Nanobody replacements against a bacterial YdhG-like protein

The target, a bacterial YdhG-like domain-containing protein: MSAPVVPADVVLALSRHPARVRKQLLDIRLTIFATASATGGVGPLTETLKWGEPAYLTEKTRSGTTIRLGISKLAPDKAAVFFNCRTNLVENFRAHFADTFDFEGNRALIVPASMPLEETPLALCLRMALTYHRRDNG

The starting nanobody: EVQLVESGGGLVQPGGSLTLSCAASGFTSIIDFMAWYRQAPGKKRELVAGIDDGGKTYYMDSVKGRFTISRDNAKNSVYLQMNSLRAEDTAVYYCAALKIGYGQKSYWGQGTLVTVSS

Computed backbone of the complex, before any changes:
Amino acid sequence: MSAPVVPADVVLALSRHPARVRKQLLDIRLTIFATASATGGVGPLTETLKWGEPAYLTEKTRSGTTIRLGISKLAPDKAAVFFNCRTNLVENFRAHFADTFDFEGNRALIVPASMPLEETPLALCLRMALTYHRRDNG
Amino acid sequence: EVQLVESGGGLVQPGGSLTLSCAASGFTSIIDFMAWYRQAPGKKRELVAGIDDGGKTYYMDSVKGRFTISRDNAKNSVYLQMNSLRAEDTAVYYCAALKIGYGQKSYWGQGTLVTVSS
Repeated sequence: MSAPVVPADVVLALSRHPARVRKQLLDIRLTIFATASATGGVGPLTETLKWGEPAYLTEKTRSGTTIRLGISKLAPDKAAVFFNCRTNLVENFRAHFADTFDFEGNRALIVPASMPLEETPLALCLRMALTYHRRDNG
Repeated sequence: EVQLVESGGGLVQPGGSLTLSCAASGFTSIIDFMAWYRQAPGKKRELVAGIDDGGKTYYMDSVKGRFTISRDNAKNSVYLQMNSLRAEDTAVYYCAALKIGYGQKSYWGQGTLVTVSS
């Protein structure tokens, strides 16, 4: 299932960013929708703004935690993906993927500008967020 | 009790090959992501190769074309075929497993040493 047309408020929010970062954020947006479509139990995503930033919620299924897109002060030339800091998501991402991504505290994954997204484990990280509240079988 | 047990490390000459194995026990379901990491003296631990439960693979650039990761979901085992080994591949190799879902957890093996030397 393809990603929906970008809503006008999301277009406006992303327009604040340089073209390279904006393109990267839009590519991550596509990856979020593709991951949700490919992952059972996630269902349709709600796309909205939180704190002026695009946010992706699993409102129908409640399977995951909110994903937000933006930039980090630490690397304003690179896209950042934000996660609820009360989860263990960023802790786990750092433990496994510190040689691919940079991180800000317990809240953000910073995406490298130099790698195609499909060559990174970004989709796996997004799957972890989108299924954060699903019970493990074992 | 969850355990990851690595095997297959050893001493090999440059250009040689090794197969690393990791057997995971204590899991009652398929493991979402299994991977090999390595750490050389004085260096940070780095992801060498990973494989998810759907078979999608991930490789660091310096090992692409030389290393192949595979998994056997029925055994919860992961394998790393290492060909065309170089001195810079010398490191302790660690198996890791990641379970996704509520209370997400990562598990690490104790490591197996690979030495590439003449």

The site combines a helical surface of the target, including H96, F97, L124, R127 and M128, with its tail from Y132 to G138. At the start, binder F33, L47, L98 and I100 cover the nonpolar side chains, binder Y37 and W108 meet target H96, and binder D32 and D53 form salt bridges with target R127. The binder's CDR3 loop runs along the tail.

Numbering is sequential along each chain and follows no antibody scheme, and every replacement is in the binder. All structures and binding changes are computed by a model that predicts and rates the interface, and none is measured. Each mutant is built on and compared with the reference, the best design so far.

What does F33→V + K99→H + Y102→L do to the starting design?

Result: The mutant is a far poorer predicted binder. In the reference, binder F33 rests on target F97 and L124, binder K99 pairs with target D136, and binder Y102 makes backbone hydrogen bonds with target Y132 and R134. The mutant cannot be placed reliably, so its contacts are unknown and no single replacement can be blamed.

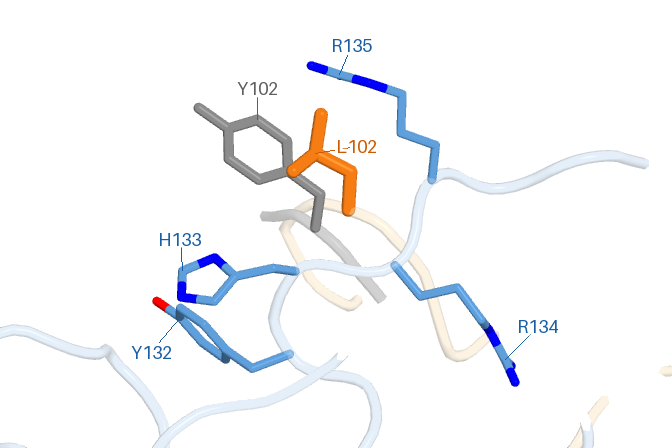
Y102→L beside target Y132, H133, R134 and R135, with the old side chain gray, the new one orange and target residues blue. The close-ups each come from a single predicted structure, whose polar contacts are dashed; some don't hold up in repeat predictions, and the text doesn't count them.

How does Y58→F + I100→L + Q104→S fare?

Result: It is a better predicted binder and becomes the reference. In CDR2, F58 lies against target T120 and P121 as the tyrosine did. In CDR3, L100 keeps the contact with target M128 and also reaches R127. The shorter S104 gives up glutamine's contacts with target M128 and Y132 but retains a backbone hydrogen bond to N88. Binder L98 now meets target F97, and binder G103 pairs backbones with target Y132. The loop may fit more closely, though the three replacements share the credit.

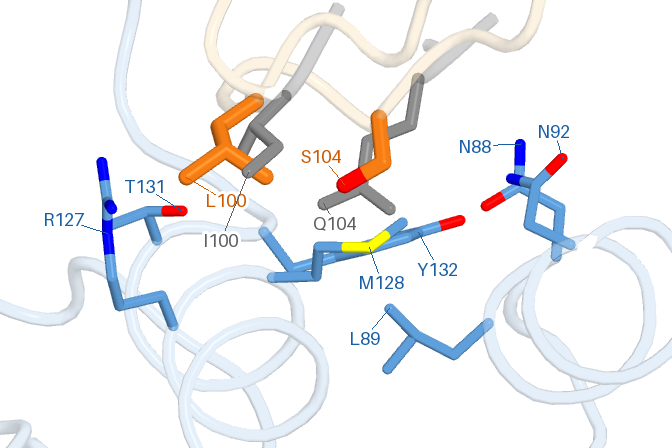
Q104→S and I100→L with target N88, R127, M128 and Y132.

What follows from T28→N + K56→Y + K99→S?

Result: Predicted binding is about the same, and the reference stays. Binder position 28 loses its hydrogen bonds to target N137 and G138, and position 99 its salt bridge to target D136. In CDR2, Y56 trades lysine's bond to the target E118 backbone for contact with L124. The nanobody shifts, bringing its D32 to target R135 and its F33 to target H96 and M128, while its L47 and L98 lose contacts. Gains and losses may cancel.

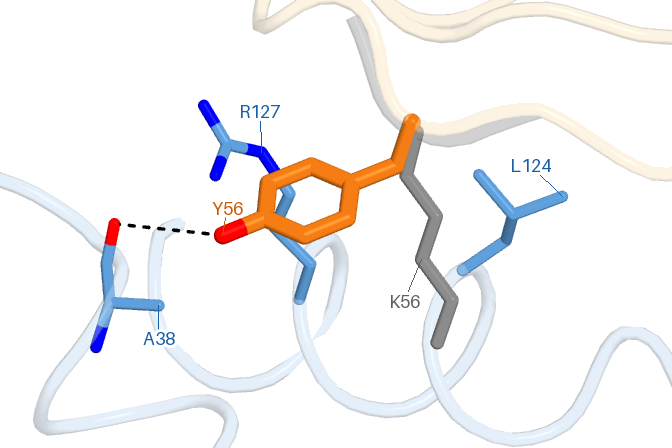
K56→Y near target A38, L124 and R127, with the old binder laid onto the new pose.

What happens with A96→D + K99→R + G101→H, all in CDR3?

Result: These make a much poorer predicted binder. In the reference, binder A96 only grazes target H96, and binder G101 lightly brushes target T131, Y132 and R134. Arginine preserves the charge that pairs with target D136, but a new charge at 96 or bulk at 101 could be hard to accommodate. With no dependable model of the complex, that remains a guess.

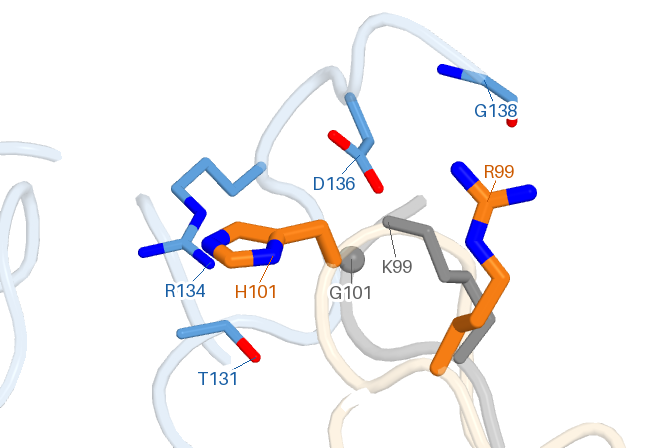
G101→H and K99→R, laid onto the reference pose, near target T131, R134, D136 and G138.

What does G103→L do on its own?

Result: The mutant is neither a better nor a poorer predicted binder, and it is not kept. Leucine leans on target Y132, in place of glycine's backbone hydrogen bonds to N88 and Y132. Binder S106 gains a bond to target N92, while binder L98 and K99 part from target F97 and D136, respectively. This CDR3 position appears to have room for a side chain, with no net benefit here.

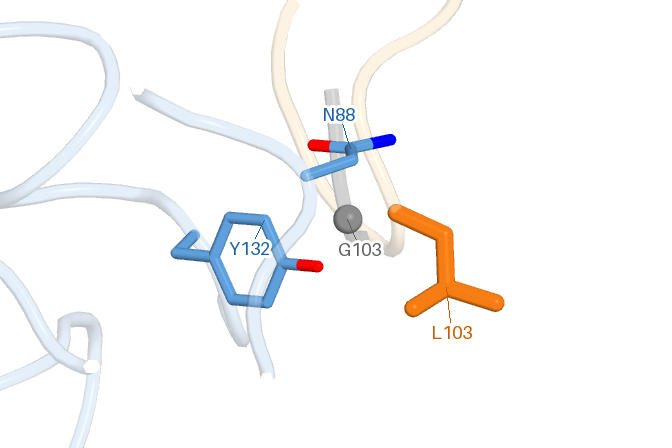
G103→L with target N88 and Y132.

How does D32→W in CDR1 compare?

Result: It is a poorer predicted binder. Tryptophan spreads over target T39, L124, R127 and T131, but cannot form aspartate's salt bridge with R127. Binder L100 also loses its hold on target R127 and M128. The broad ring apparently fails to repay the lost charge pair and the disturbed packing nearby.

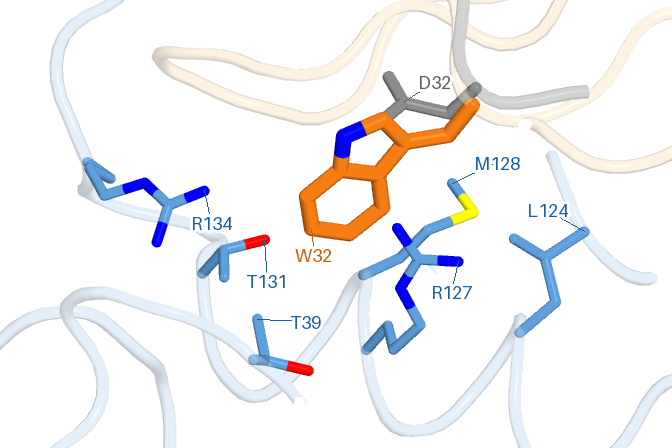
D32→W among target T39, L124, R127 and T131.

What is the effect of T28→I + L100→V + S104→R?

Result: A far poorer predicted binder emerges. Isoleucine lacks the hydroxyl with which binder T28 bonds to the backbone of target N137 and G138. Valine has less reach than the leucine on target R127 and M128, and arginine adds length and charge near target N88. Any of these could matter, since the mutant's position on the target is too uncertain to interpret.

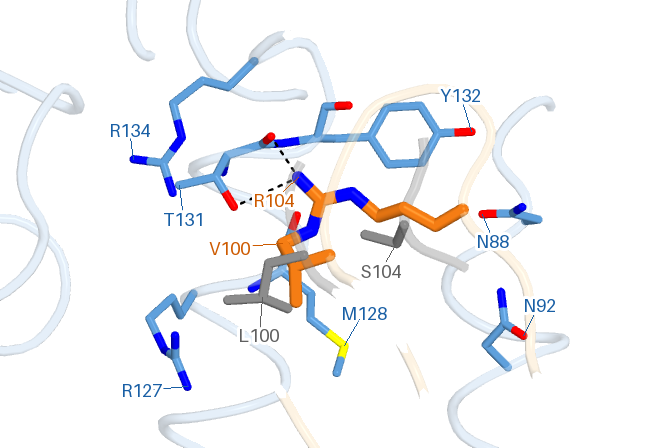
S104→R and L100→V with target N88, R127, M128 and Y132.

What about S106→N, late in CDR3?

Result: This mutant is a poorer predicted binder. Serine sits against target H96 and hydrogen bonds to it, and asparagine does both while adding a bond to target N92. Binder Y102 gains contact with target H133, but binder L98 leaves target F97. The contacts do not clearly explain the decline, because G103→L loses that same packing without penalty.

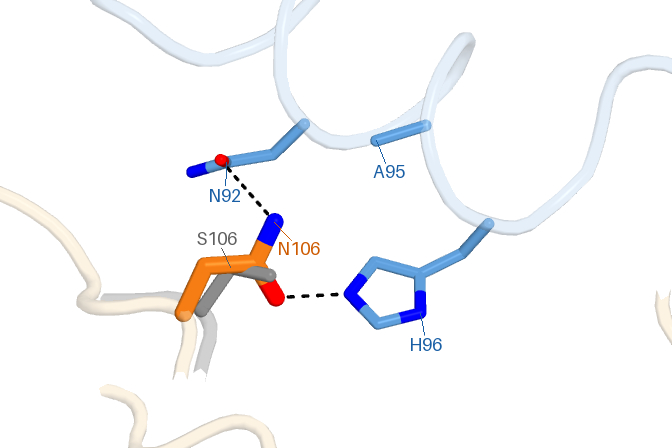
S106→N beside target N92, A95 and H96.

Where does D53→Q + G101→D + G103→F lead?

Result: It gives a much poorer predicted binder. Glutamine removes the CDR2 charge that pairs with target R127. Two CDR3 glycines near target Y132 also acquire side chains, which may restrict the shapes the loop can adopt. No trustworthy pose is available to separate these effects.

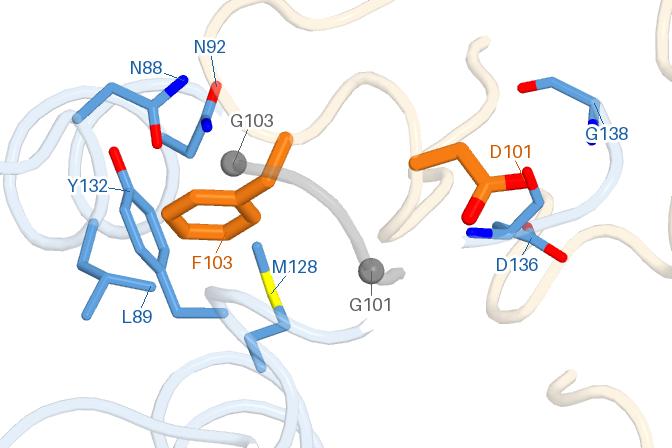
G103→F and G101→D, laid onto the reference pose, near target N88, M128, Y132 and D136.

How does the design respond to D53→A + L100→F + G101→H?

Result: The mutant is a poorer predicted binder than the reference. Binder A53 loses the salt bridge with target R127. Binder F100 covers target L124 as well as R127 and M128, and binder H101 reaches target D136. Other contacts appear, including a salt bridge from binder K64 to target E119, while binder L98 slips off target F97. Added contacts evidently need not improve the prediction.

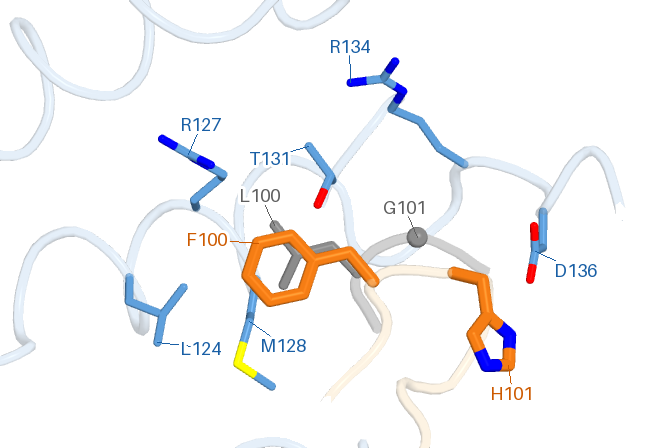
L100→F and G101→H with target L124, R127, M128 and D136.

What comes of F33→V + D53→Q + L98→F?

Result: The combination is a far poorer predicted binder. In the reference, binder F33 and L98 together cover target H96, F97, L124 and M128. Shrinking one and enlarging the other may spoil that fit, and glutamine removes a charge facing target R127. The model finds no reliable placement against which to check this.

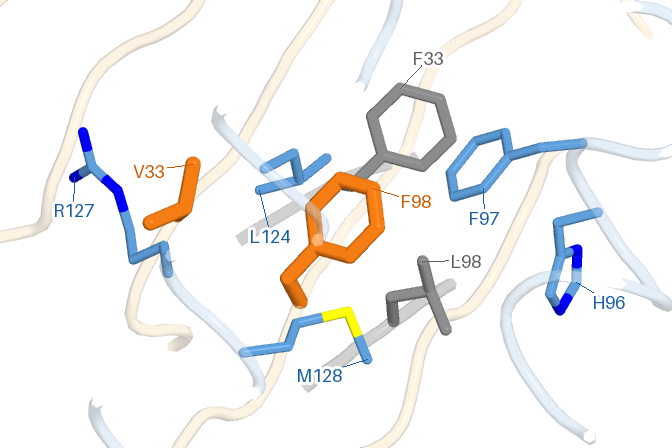
L98→F and F33→V with target H96, F97, L124 and M128.

What does G101→D do alone?

Result: This one replacement yields a much poorer predicted binder. Glycine only skims target T131, Y132 and R134, and aspartate finds no stable partner, while binder S106 stops resting against target H96. Such small contact changes hardly explain the drop. The loop may need glycine's flexibility or small size here, which would fit the decline of every mutant carrying aspartate or histidine at 101.

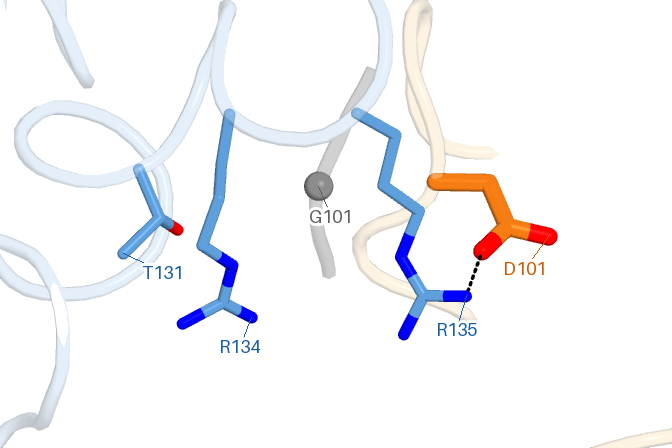
G101→D near target T131, R134 and R135.

How does K56→D + F58→M + L98→Y turn out?

Result: It is a far poorer predicted binder. Aspartate reverses the charge of a lysine that bonds to the target E118 backbone, and methionine replaces the ring on target T120 and P121. Tyrosine brings bulk and a hydroxyl to where binder L98 meets target H96, F97 and M128. Crowding there is plausible, but the mutant has no credible pose to show it.

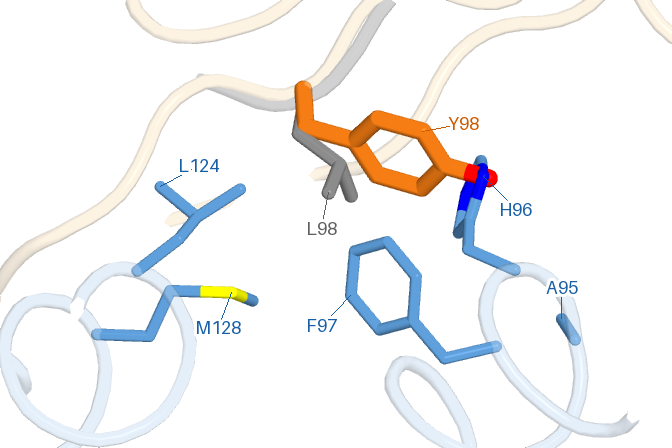
L98→Y, laid onto the reference pose, among target H96, F97, L124 and M128.

What changes with Y102→N in CDR3?

Result: The mutant is a far better predicted binder and becomes the reference. Tyrosine's hydrogen bonds to target Y132 and R134 come only from its backbone. Asparagine keeps the R134 bond, lies against target D136 and uses its side chain to bond to that residue's backbone. A short polar group seems to suit the tail better than a large ring, even though binder K99 loses its salt bridge with target D136.

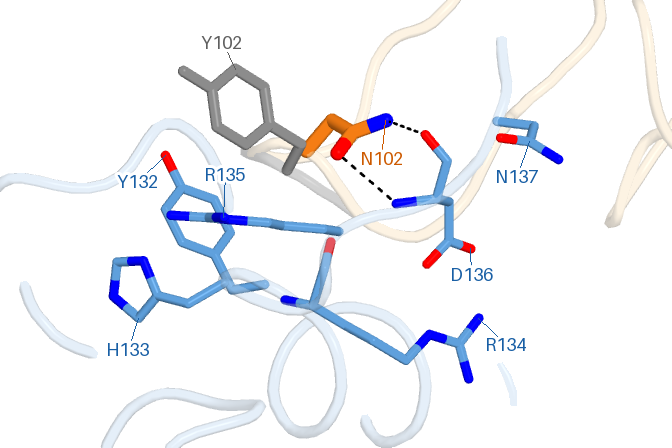
Y102→N along target Y132, R134, D136 and N137.

What does D52→Y + F58→Y + K99→P bring?

Result: A better predicted binder results, and all three replacements pass into the reference. In CDR2, Y52 reaches target L124, whereas aspartate had no regular partner. The restored Y58 lacks phenylalanine's contacts with target T120 and P121. Binder K99 only grazes target N137 and G138, and P99 holds no lasting contact.

Elsewhere, binder G101 and S104 gain hydrogen bonds to target T131 and M128, respectively. Binder G103 and S104 release target N88, and binder D53 loses its salt bridge with target R127. Covering the exposed leucine and stiffening CDR3 with proline could both help, but neither is tested alone.

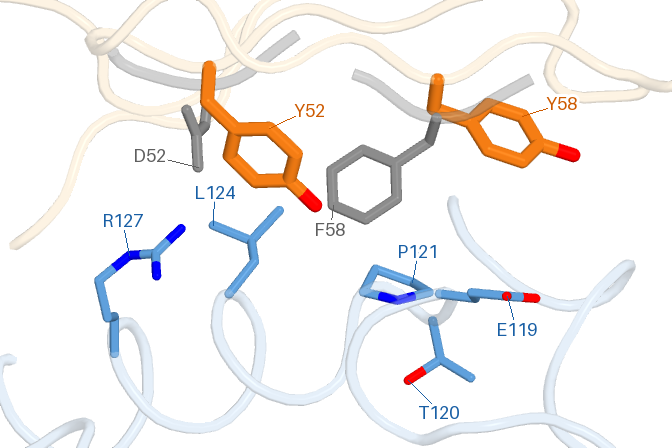
F58→Y and D52→Y with target T120, P121, L124 and R127.

How does Y52→E + Y58→H + S104→N perform?

Result: It is a much poorer predicted binder. Binder E52 still touches target L124 and adds a salt bridge with R127, and binder H58 meets target P121. Binder N104 contacts target N92, M128 and Y132 but lacks serine's bond to the M128 backbone. Binder L98, G101 and S106 lose contacts with target F97, T131 and H96, respectively. An unsettled CDR3 may outweigh the gains here and elsewhere, though the contacts single out no cause.

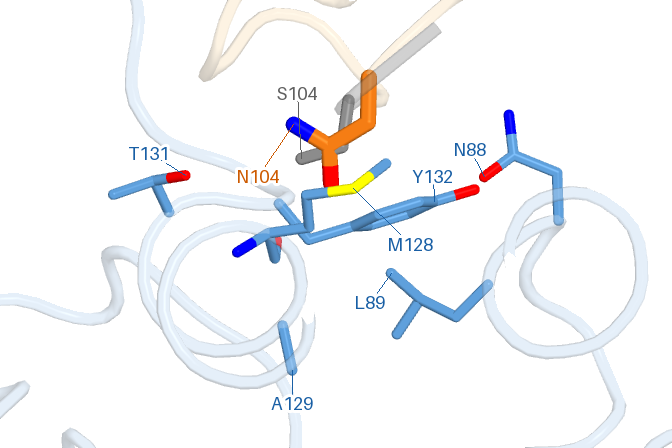
S104→N among target N88, M128, T131 and Y132.

What is the effect of N102→D?

Result: The mutant is a comparable predicted binder, so the reference keeps asparagine. Aspartate has nearly the same shape and preserves the hydrogen bonds to the backbone of target R134 and D136. Its negative charge sits close to that of target D136 with no evident net cost, suggesting that size and hydrogen bonding matter more here than charge.

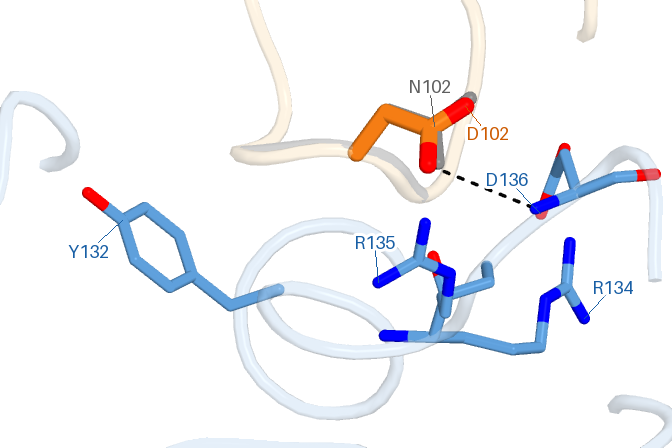
N102→D beside target Y132, R134, R135 and D136.

The best design overall carries D52→Y + K99→P + I100→L + Y102→N + Q104→S, with position 58 back at its original tyrosine. It is a far better predicted binder than the start, and its interface is modelled with confidence.

Its sequence: EVQLVESGGGLVQPGGSLTLSCAASGFTSIIDFMAWYRQAPGKKRELVAGIYDGGKTYYMDSVKGRFTISRDNAKNSVYLQMNSLRAEDTAVYYCAALPLGNGSKSYWGQGTLVTVSS

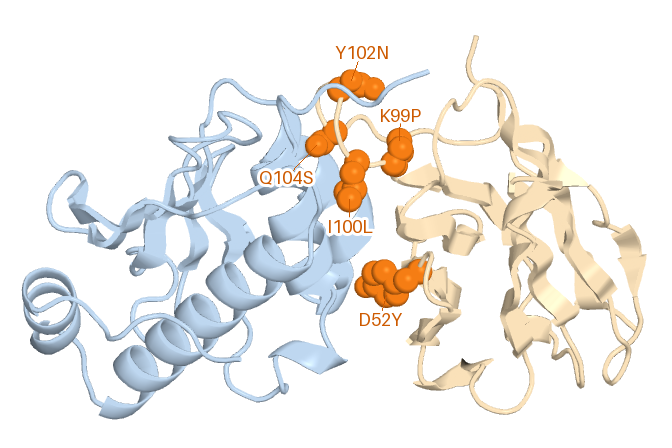
The whole final complex, with the target pale blue, the binder pale orange and side chains that differ from the start as orange spheres.

On this target's helices, the predictions favor a close-fitting cover of aromatic and aliphatic side chains. Binder F33, L47, Y52, L98 and L100 cover target F97, L124 and M128, while binder Y37, S106 and W108 surround target H96. Aspartate at binder 32, paired with target R127, is preferred to tryptophan, and serine at 106 to asparagine. The best design does without the starting salt bridges from binder positions 53 and 99.

Along the target's tail and the helix leading into it, the predictions favor compact CDR3 residues that form hydrogen bonds, largely to the target backbone: glycine at 101, asparagine or aspartate at 102, and serine at 104. Position 103 tolerates leucine. The clearest thing to avoid is aspartate at 101. Histidine at 101, valine at 33, aromatic rings at 98 and residues larger than serine at 104 also go with poorer predicted binding, although those replacements are tested only in combination.